Changing a minibinder against a bacterial YubB ferredoxin-like domain-containing protein

Target sequence: MGFSTIYLKPFRFDRVIDTEHAEVLFEFSDTEHEDENGEPGGDGKPPTYYCQWIPTEDRAGLEWDKNEKFYHGKEWLEYLIERFIEPWGYKLNGEVPWYIDDFEQAGMLTVKDNIVSEEPRDIEAIKSEYGQIDLYGS

Starting minibinder, 93 residues: QPPREIKRYISEAGVEVIAEEDGDKLIITVTLPDGRVYTETHTIERDEKNGRQSFHVDVPYYVVVVTGHGKPDEPFSSARIRVFPKVDPELLQ

In silico complex, binder last:
Amino acid sequence: MGFSTIYLKPFRFDRVIDTEHAEVLFEFSDTEHEDENGEPGGDGKPPTYYCQWIPTEDRAGLEWDKNEKFYHGKEWLEYLIERFIEPWGYKLNGEVPWYIDDFEQAGMLTVKDNIVSEEPRDIEAIKSEYGQIDLYGS
Amino acid sequence: QPPREIKRYISEAGVEVIAEEDGDKLIITVTLPDGRVYTETHTIERDEKNGRQSFHVDVPYYVVVVTGHGKPDEPFSSARIRVFPKVDPELLQ
Repeated sequence: MGFSTIYLKPFRFDRVIDTEHAEVLFEFSDTEHEDENGEPGGDGKPPTYYCQWIPTEDRAGLEWDKNEKFYHGKEWLEYLIERFIEPWGYKLNGEVPWYIDDFEQAGMLTVKDNIVSEEPRDIEAIKSEYGQIDLYGS
Repeated sequence: QPPREIKRYISEAGVEVIAEEDGDKLIITVTLPDGRVYTETHTIERDEKNGRQSFHVDVPYYVVVVTGHGKPDEPFSSARIRVFPKVDPELLQ
């Protein structure tokens, strides 16, 4: 019924983030986000129920947790930057290719010093250059 | 009754973490890459509306975060575990 966006690379922080900050980001991803009426979204609100961007174990990056059905990844990234990353004084960078097999869509999600942008790409080109991830492998 | 294993996790650094539930206790066993073993027992304190609880274990060189998931007033059905180094990761090679 749903679909999965495959993100192929991590983003990188401008330095290794504090352990306490990594703990906050990980615990944040483990929270179901909703307003008092059970409806996320809107201005200043979480984009959806679950954020699947988590810190890498070396605390140097931010990556997709590789669980299926991550929706609104760009909006979640912008949310994390505004609420956590920028206020803590870190800068996130990276060019992260992604694809969705269900819709034969692909793109590049780019962050440059905490400024997020996204542009479409050819799905076969993305898979050829960056590979694929099998969600059923574990 | 023996403790019930909820989750077993091996980090990229080779730290093994086992989370087990025993009544109202969560037992977290951490095995370092060099073989040293640390065990902590935490009291599970859930409210009626929240079936999630996070636990932190501080061992040499690492912090372990365990989040238990489940319905309120029921045993945890699952957990997520992550291990973060406390110092520069390059020093923990």

The site on the YubB protein was largely acidic. A target helix displayed E23, E27 and D30 around the nonpolar A22 and F26, and beside it ran a stretch carrying P55, E57, D58 and R59. All structures and effects described here were computed rather than measured in experiments.

The binder met this site mainly with its strands. Its H56, V63, V65, T67, H69, R80 and R82 faced the helix, R52 reached the target's D30 and Y50, and the binder's F84 lay between the helix and the neighbouring stretch. Each variant was compared with the parent sequence, meaning the best design up to that point.

The variant Y9G+H56N underperformed the starting design in silico. Glycine removed the hydrogen bond from the binder's first strand to target E57. Binder H56 had bonded to both E23 and E27 on the target helix, whereas the shorter asparagine reached only E23. Either loss could have mattered.

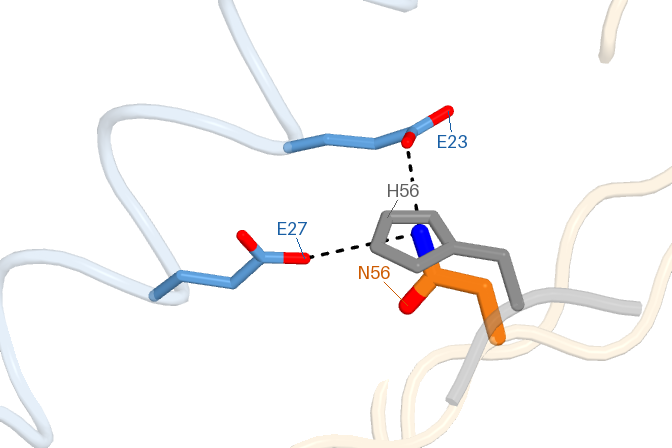
H56N beside target E23 and E27, with the old side chain in gray, the new one in orange and target residues in blue. Throughout, dashed lines are the polar contacts of just the one model drawn; the text goes by what most predictions agree on, which may be fewer bonds.

H56Y+V87Y was predicted to bind worse. Tyrosine at 56 bonded to target E27 but only rested against E23, while loop position 87 kept its backbone bond to target R59. Neither replacement for H56 bonded to both glutamates, which suggests that histidine, with its two ring nitrogens, suited the space between them.

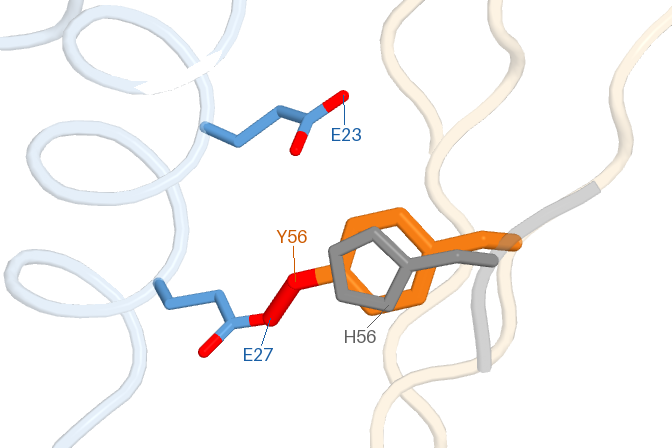
H56Y with target E23 and E27.

For K86G+P89V, both in the binder's C-terminal loop, the predicted effect was negative. Glycine gained a backbone bond to target R59, but valine gave up the proline's contact with target V16 and D58. Adding glycine and removing proline may also have made the loop floppier.

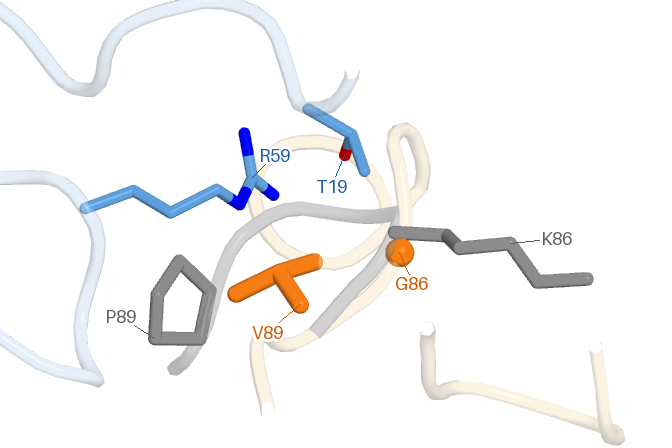
P89V and K86G near target T19 and R59, with the old binder laid onto the new pose.

S11N+R52H performed on a par with the parent sequence in silico and was not kept. Histidine preserved the arginine's bond to the backbone of target D30 but lost the one to Y50. The binder's N11 and V83 formed bonds to target E57 as its E12 let go of that residue, so gains and losses may have cancelled.

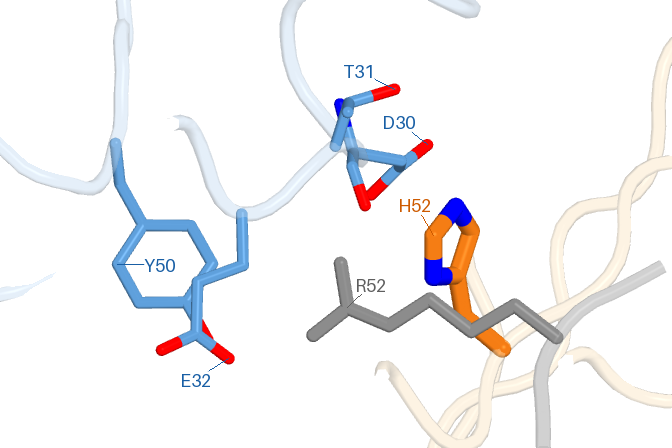
R52H among target D30, T31, E32 and Y50.

R52I+F84L was predicted to bind far worse. No reliable model of the complex emerged, leaving only the old contacts to reason from. The ring of binder F84 had touched target A22, E23, F26, P55, E57 and R59, a pocket that leucine probably could not fill. Isoleucine at 52 also lacked the arginine's hydrogen-bonding groups.

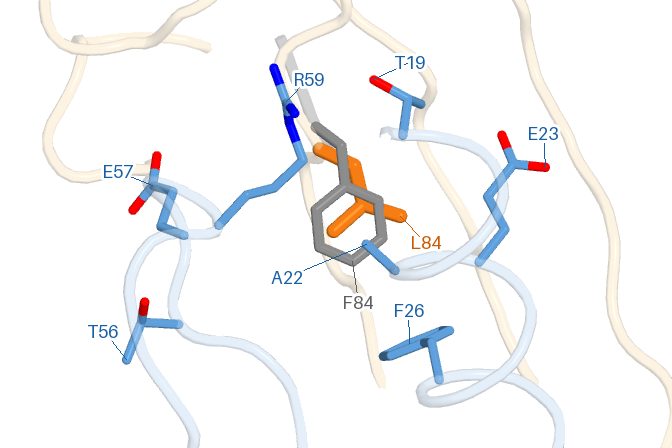
F84L with target T19, A22, E23, F26, T56, E57 and R59.

V83R+F84Q underperformed by a wide margin in silico, and the binder's placement became uncertain. Its V83 had only grazed target E57, whereas its F84 was surrounded by target residues. A polar amide in place of that ring seems the likelier cause, although the arginine may have contributed.

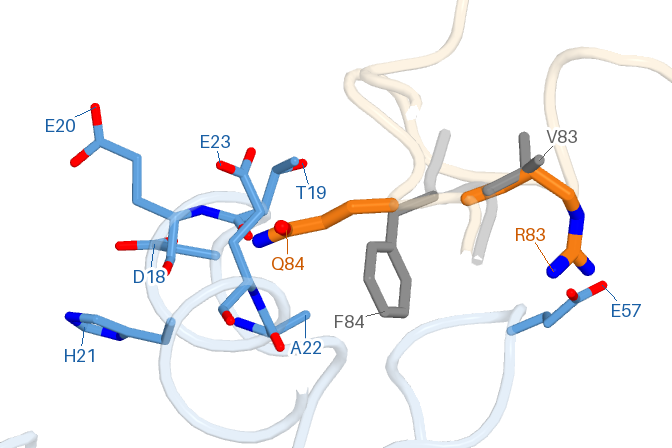
F84Q and V83R laid onto the earlier design's pose, near target T19, A22, E23 and E57.

The predicted effect of S11Y+F84V was strongly negative, again without a dependable structure. Binder S11 had made only a marginal contact with target E57. Valine kept position 84 nonpolar but was presumably too short to span the pocket.

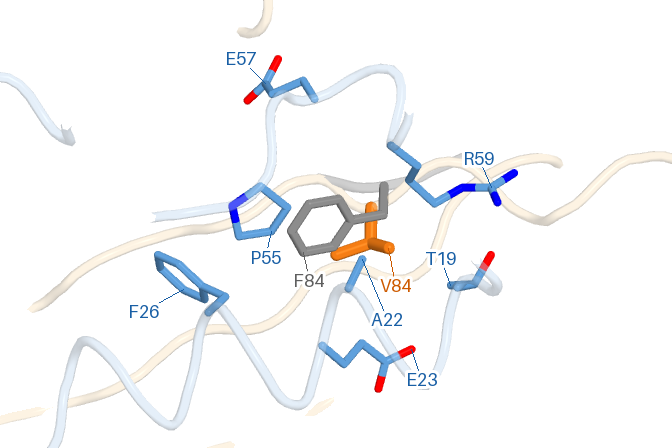
F84V laid onto the earlier design's pose, among target A22, E23, F26, P55, E57 and R59.

S54Y+V83H was predicted to bind worse, despite new contacts. Where the binder's serine had scarcely reached target E27, tyrosine lay against it and bonded to its backbone and to target T31. Histidine at 83 stayed peripheral. However, binder R52 lost its bond to target Y50, and binder H69 its bond to target D30, though R52 gained a salt bridge there. The bulky ring may have disturbed its neighbours.

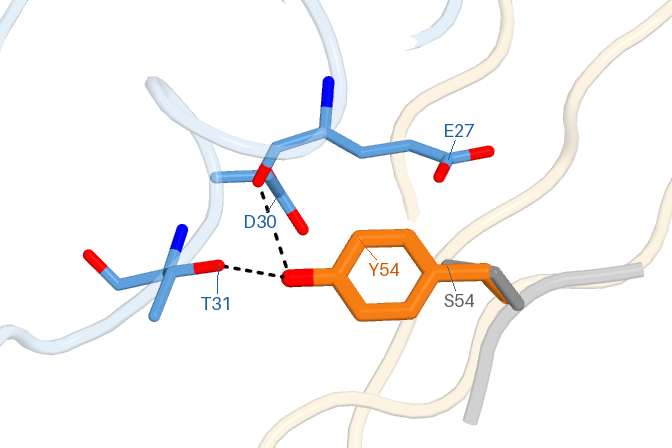
S54Y beside target E27, D30 and T31.

V65K+R80D greatly underperformed in silico and could not be placed with confidence. Binder R80 had lain on target F26, bonded to S29 and formed salt bridges with the target's D30 and D65, carboxylates that would be expected to repel an aspartate. Lysine meanwhile put a long, charged chain where binder V65 had fitted against the helix.

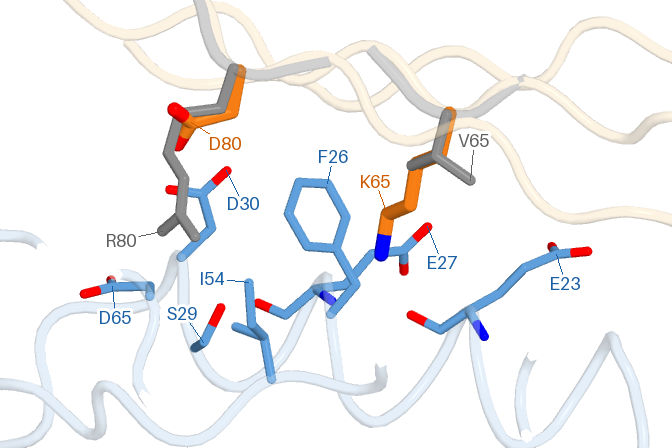
V65K and R80D laid onto the earlier design's pose, with target E23, F26, E27, S29, D30 and D65.

V65L+R82H was predicted to bind much worse, and its contacts could not be trusted. Both original binder residues had touched target F26 from adjacent strands. Leucine may have crowded that ring, or histidine may have covered it less well than the long arginine did.

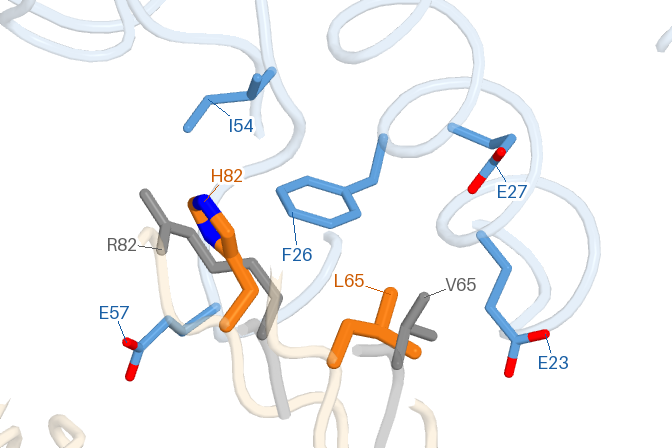
R82H and V65L with target E23, F26, E27, I54 and E57.

R80F+R82W had a large negative predicted effect and gave no convincing complex. Aromatic rings might seem good partners for target F26, which both arginines had touched. Arginine, however, offers a nonpolar stem together with a charged tip, and losing positive charge at so acidic a site was probably costly.

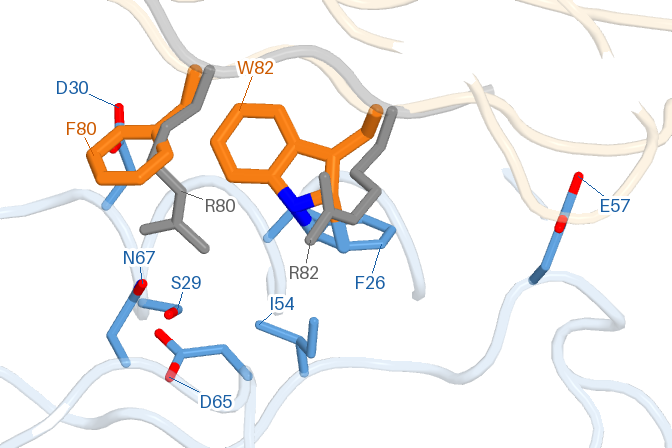
R80F and R82W near target F26, S29, D30, E57 and D65.

H69K+R82Y also underperformed heavily in silico, with no settled binding geometry. Binder H69 had bonded to target D30, and binder R82 had rested on target F26. Each variant replacing R82 fared badly, hinting that it mattered, but each carried a second change.

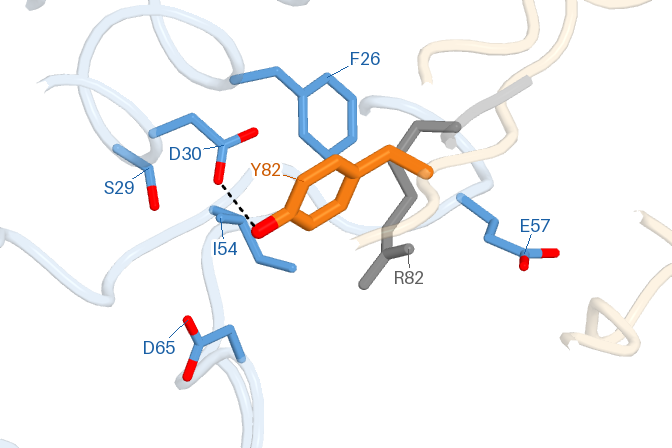
R82Y with target F26, S29, D30, I54, E57 and D65.

E45K+T67L far outperformed the parent sequence in silico, and both changes were carried forward. The binder's threonine had contacted only target D30. Leucine gave up that hydrogen bond but spread across target F26, E27 and D30, plausibly burying the ring and the nonpolar stems of the acids. Binder R52 also gained a salt bridge to target D30, and binder V83 a backbone bond to target E57. Loop position 45 made no lasting contact before or after, but its charge reversal could have favored an acidic partner, so the credit cannot be assigned to leucine alone.

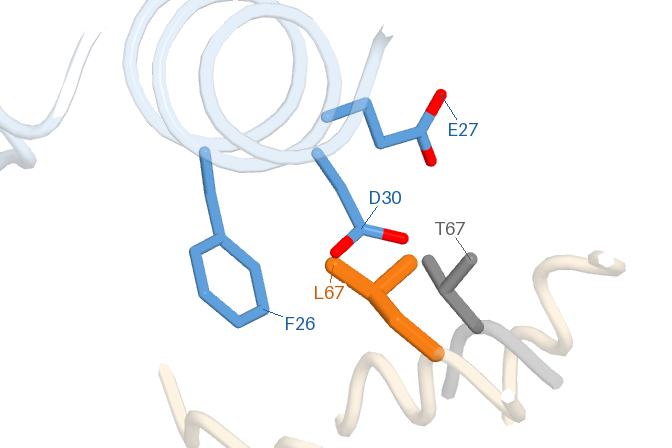
T67L against target F26, E27 and D30.

Against this new parent sequence, the predicted effect of L67R+P89F was neutral, and neither change was kept. Arginine still lay on target F26 and added a salt bridge to D30, while phenylalanine at 89 lost the proline's hold on target V16 and D58. Reaching F26 may thus have mattered more at binder position 67 than being wholly nonpolar, though the two changes could have offset each other.

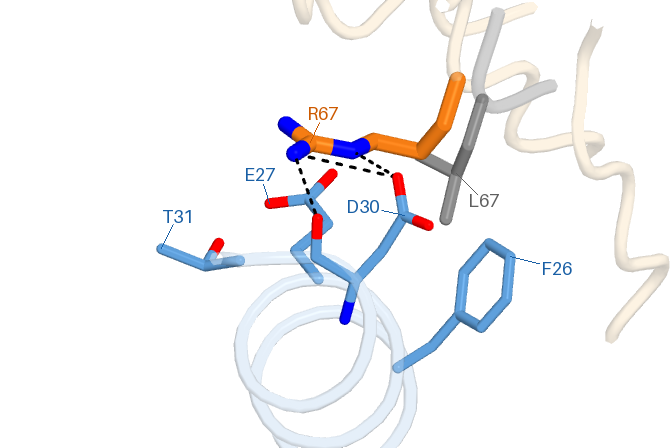
L67R with target F26, E27, D30 and T31.

K49Y+F84W was predicted to bind far worse, and no reliable arrangement was found. The change at binder loop position 49 removed a salt bridge to target E34. Tryptophan kept position 84 aromatic but may have been too large for the pocket.

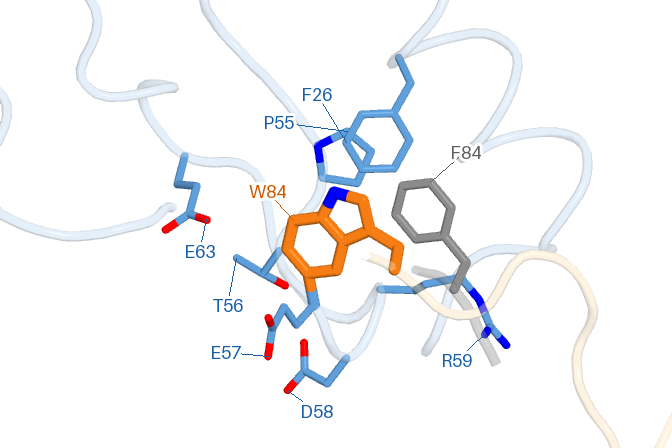
F84W among target F26, P55, T56, E57, D58 and R59.

E12R+S54N underperformed sharply in silico. Binder E12 had made a backbone bond to target E57 while holding a like charge near it, so arginine might have been expected to help. Binder S54 had only brushed target E27. The new complex was too uncertain to interpret, and the old contacts do not explain the result.

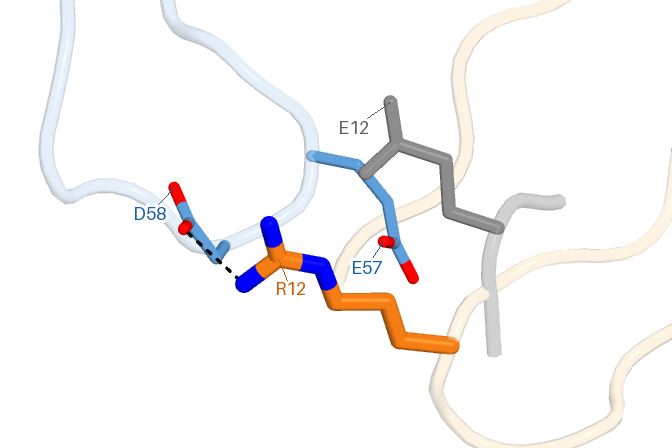
E12R beside target E57 and D58.

S54A+G68A was predicted to bind better and became the parent sequence. Contacts offer no explanation, since binder position 54 still only skimmed target E27 and position 68 had no steady partner. Both lay in strands, and replacing glycine may have steadied the one carrying the binder's L67 and H69, but neither change was tested alone.

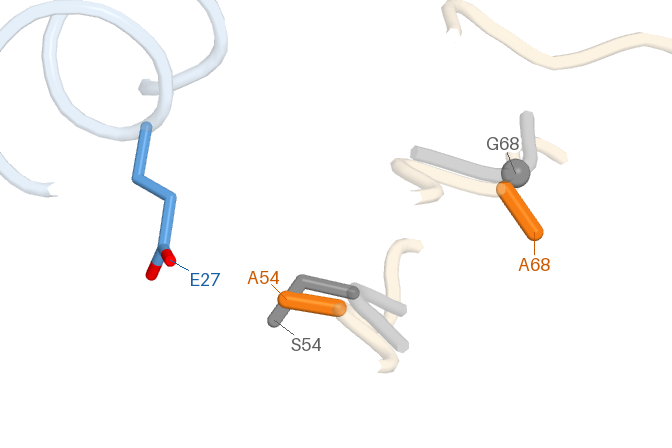
S54A and G68A with target E27.

For R52H+V65S, the predicted effect was strongly negative. Histidine lost the bonds to target D30 and Y50. Serine still touched target F26 but no longer E23, and binder H56 also lost its bond to that glutamate. Because R52H had been tolerated alongside S11N, suspicion falls on the small, polar serine, although the parent sequence had changed since then.

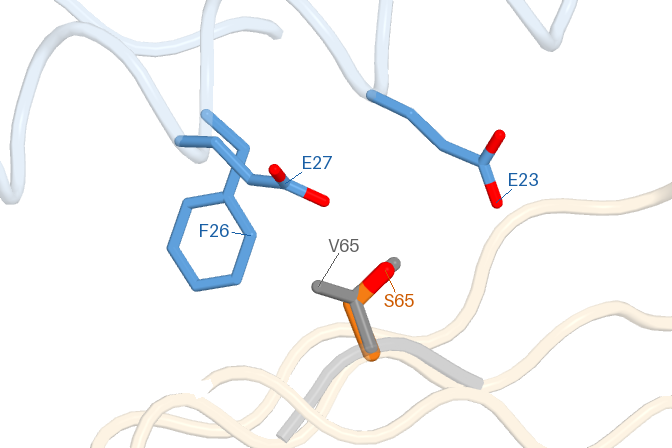
V65S with target E23, F26 and E27.

S11K+F84L greatly underperformed in silico. Lysine gained a salt bridge and a hydrogen bond with target E57, while binder E12 lost its backbone bond there. Leucine touched only target A22 and E23, leaving F26, P55, E57 and R59 without the ring's contact. The new charge pair apparently could not make up for a partly empty pocket.

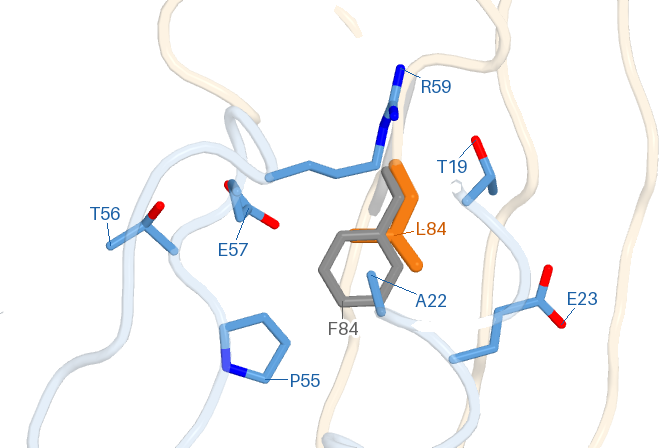
F84L near target T19, A22, E23, P55, T56, E57 and R59.

The best design overall carried E45K+S54A+T67L+G68A. It was predicted to bind far better than the start, and its interface was modelled with confidence.

Final sequence: QPPREIKRYISEAGVEVIAEEDGDKLIITVTLPDGRVYTETHTIKRDEKNGRQAFHVDVPYYVVVVLAHGKPDEPFSSARIRVFPKVDPELLQ

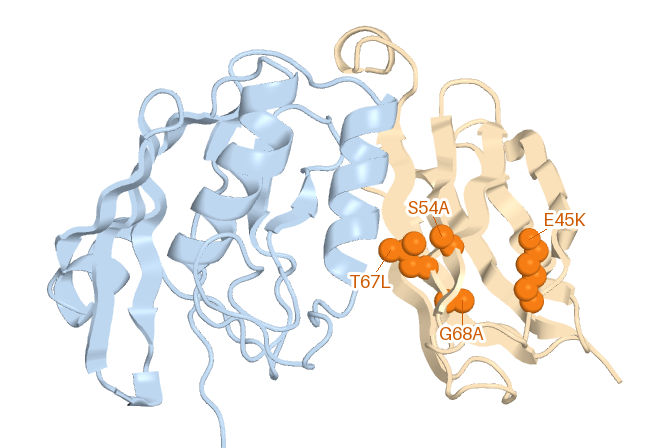
The whole final complex, with the target in pale blue, the binder in pale orange and side chains that differ from the start as orange spheres.

The predictions favored a binder that covers the target's F26 and answers the surrounding acids with hydrogen bonds and positive charge. On the binder, this meant phenylalanine at 84 to fill the pocket, a compact valine at 65, and a side chain at 67 long enough to reach the target's ring, such as leucine or perhaps arginine. Around that core they favored arginines at 80 and 82, histidine at 56 between target E23 and E27, and hydrogen-bond donors at 52 and 69 facing target D30. Lysine at 45, alanines at 54 and 68, and proline at 89 completed the preferred design.

The predictions disfavored variants with a smaller, larger or polar residue at binder position 84, with any tested substitute for valine at 65, without the arginine at 80 or 82, or with more bulk at 54. Extra positive charge near target E57 was no guarantee of a gain. Since the changes came in pairs, each of these preferences remains an inference, best supported at position 84.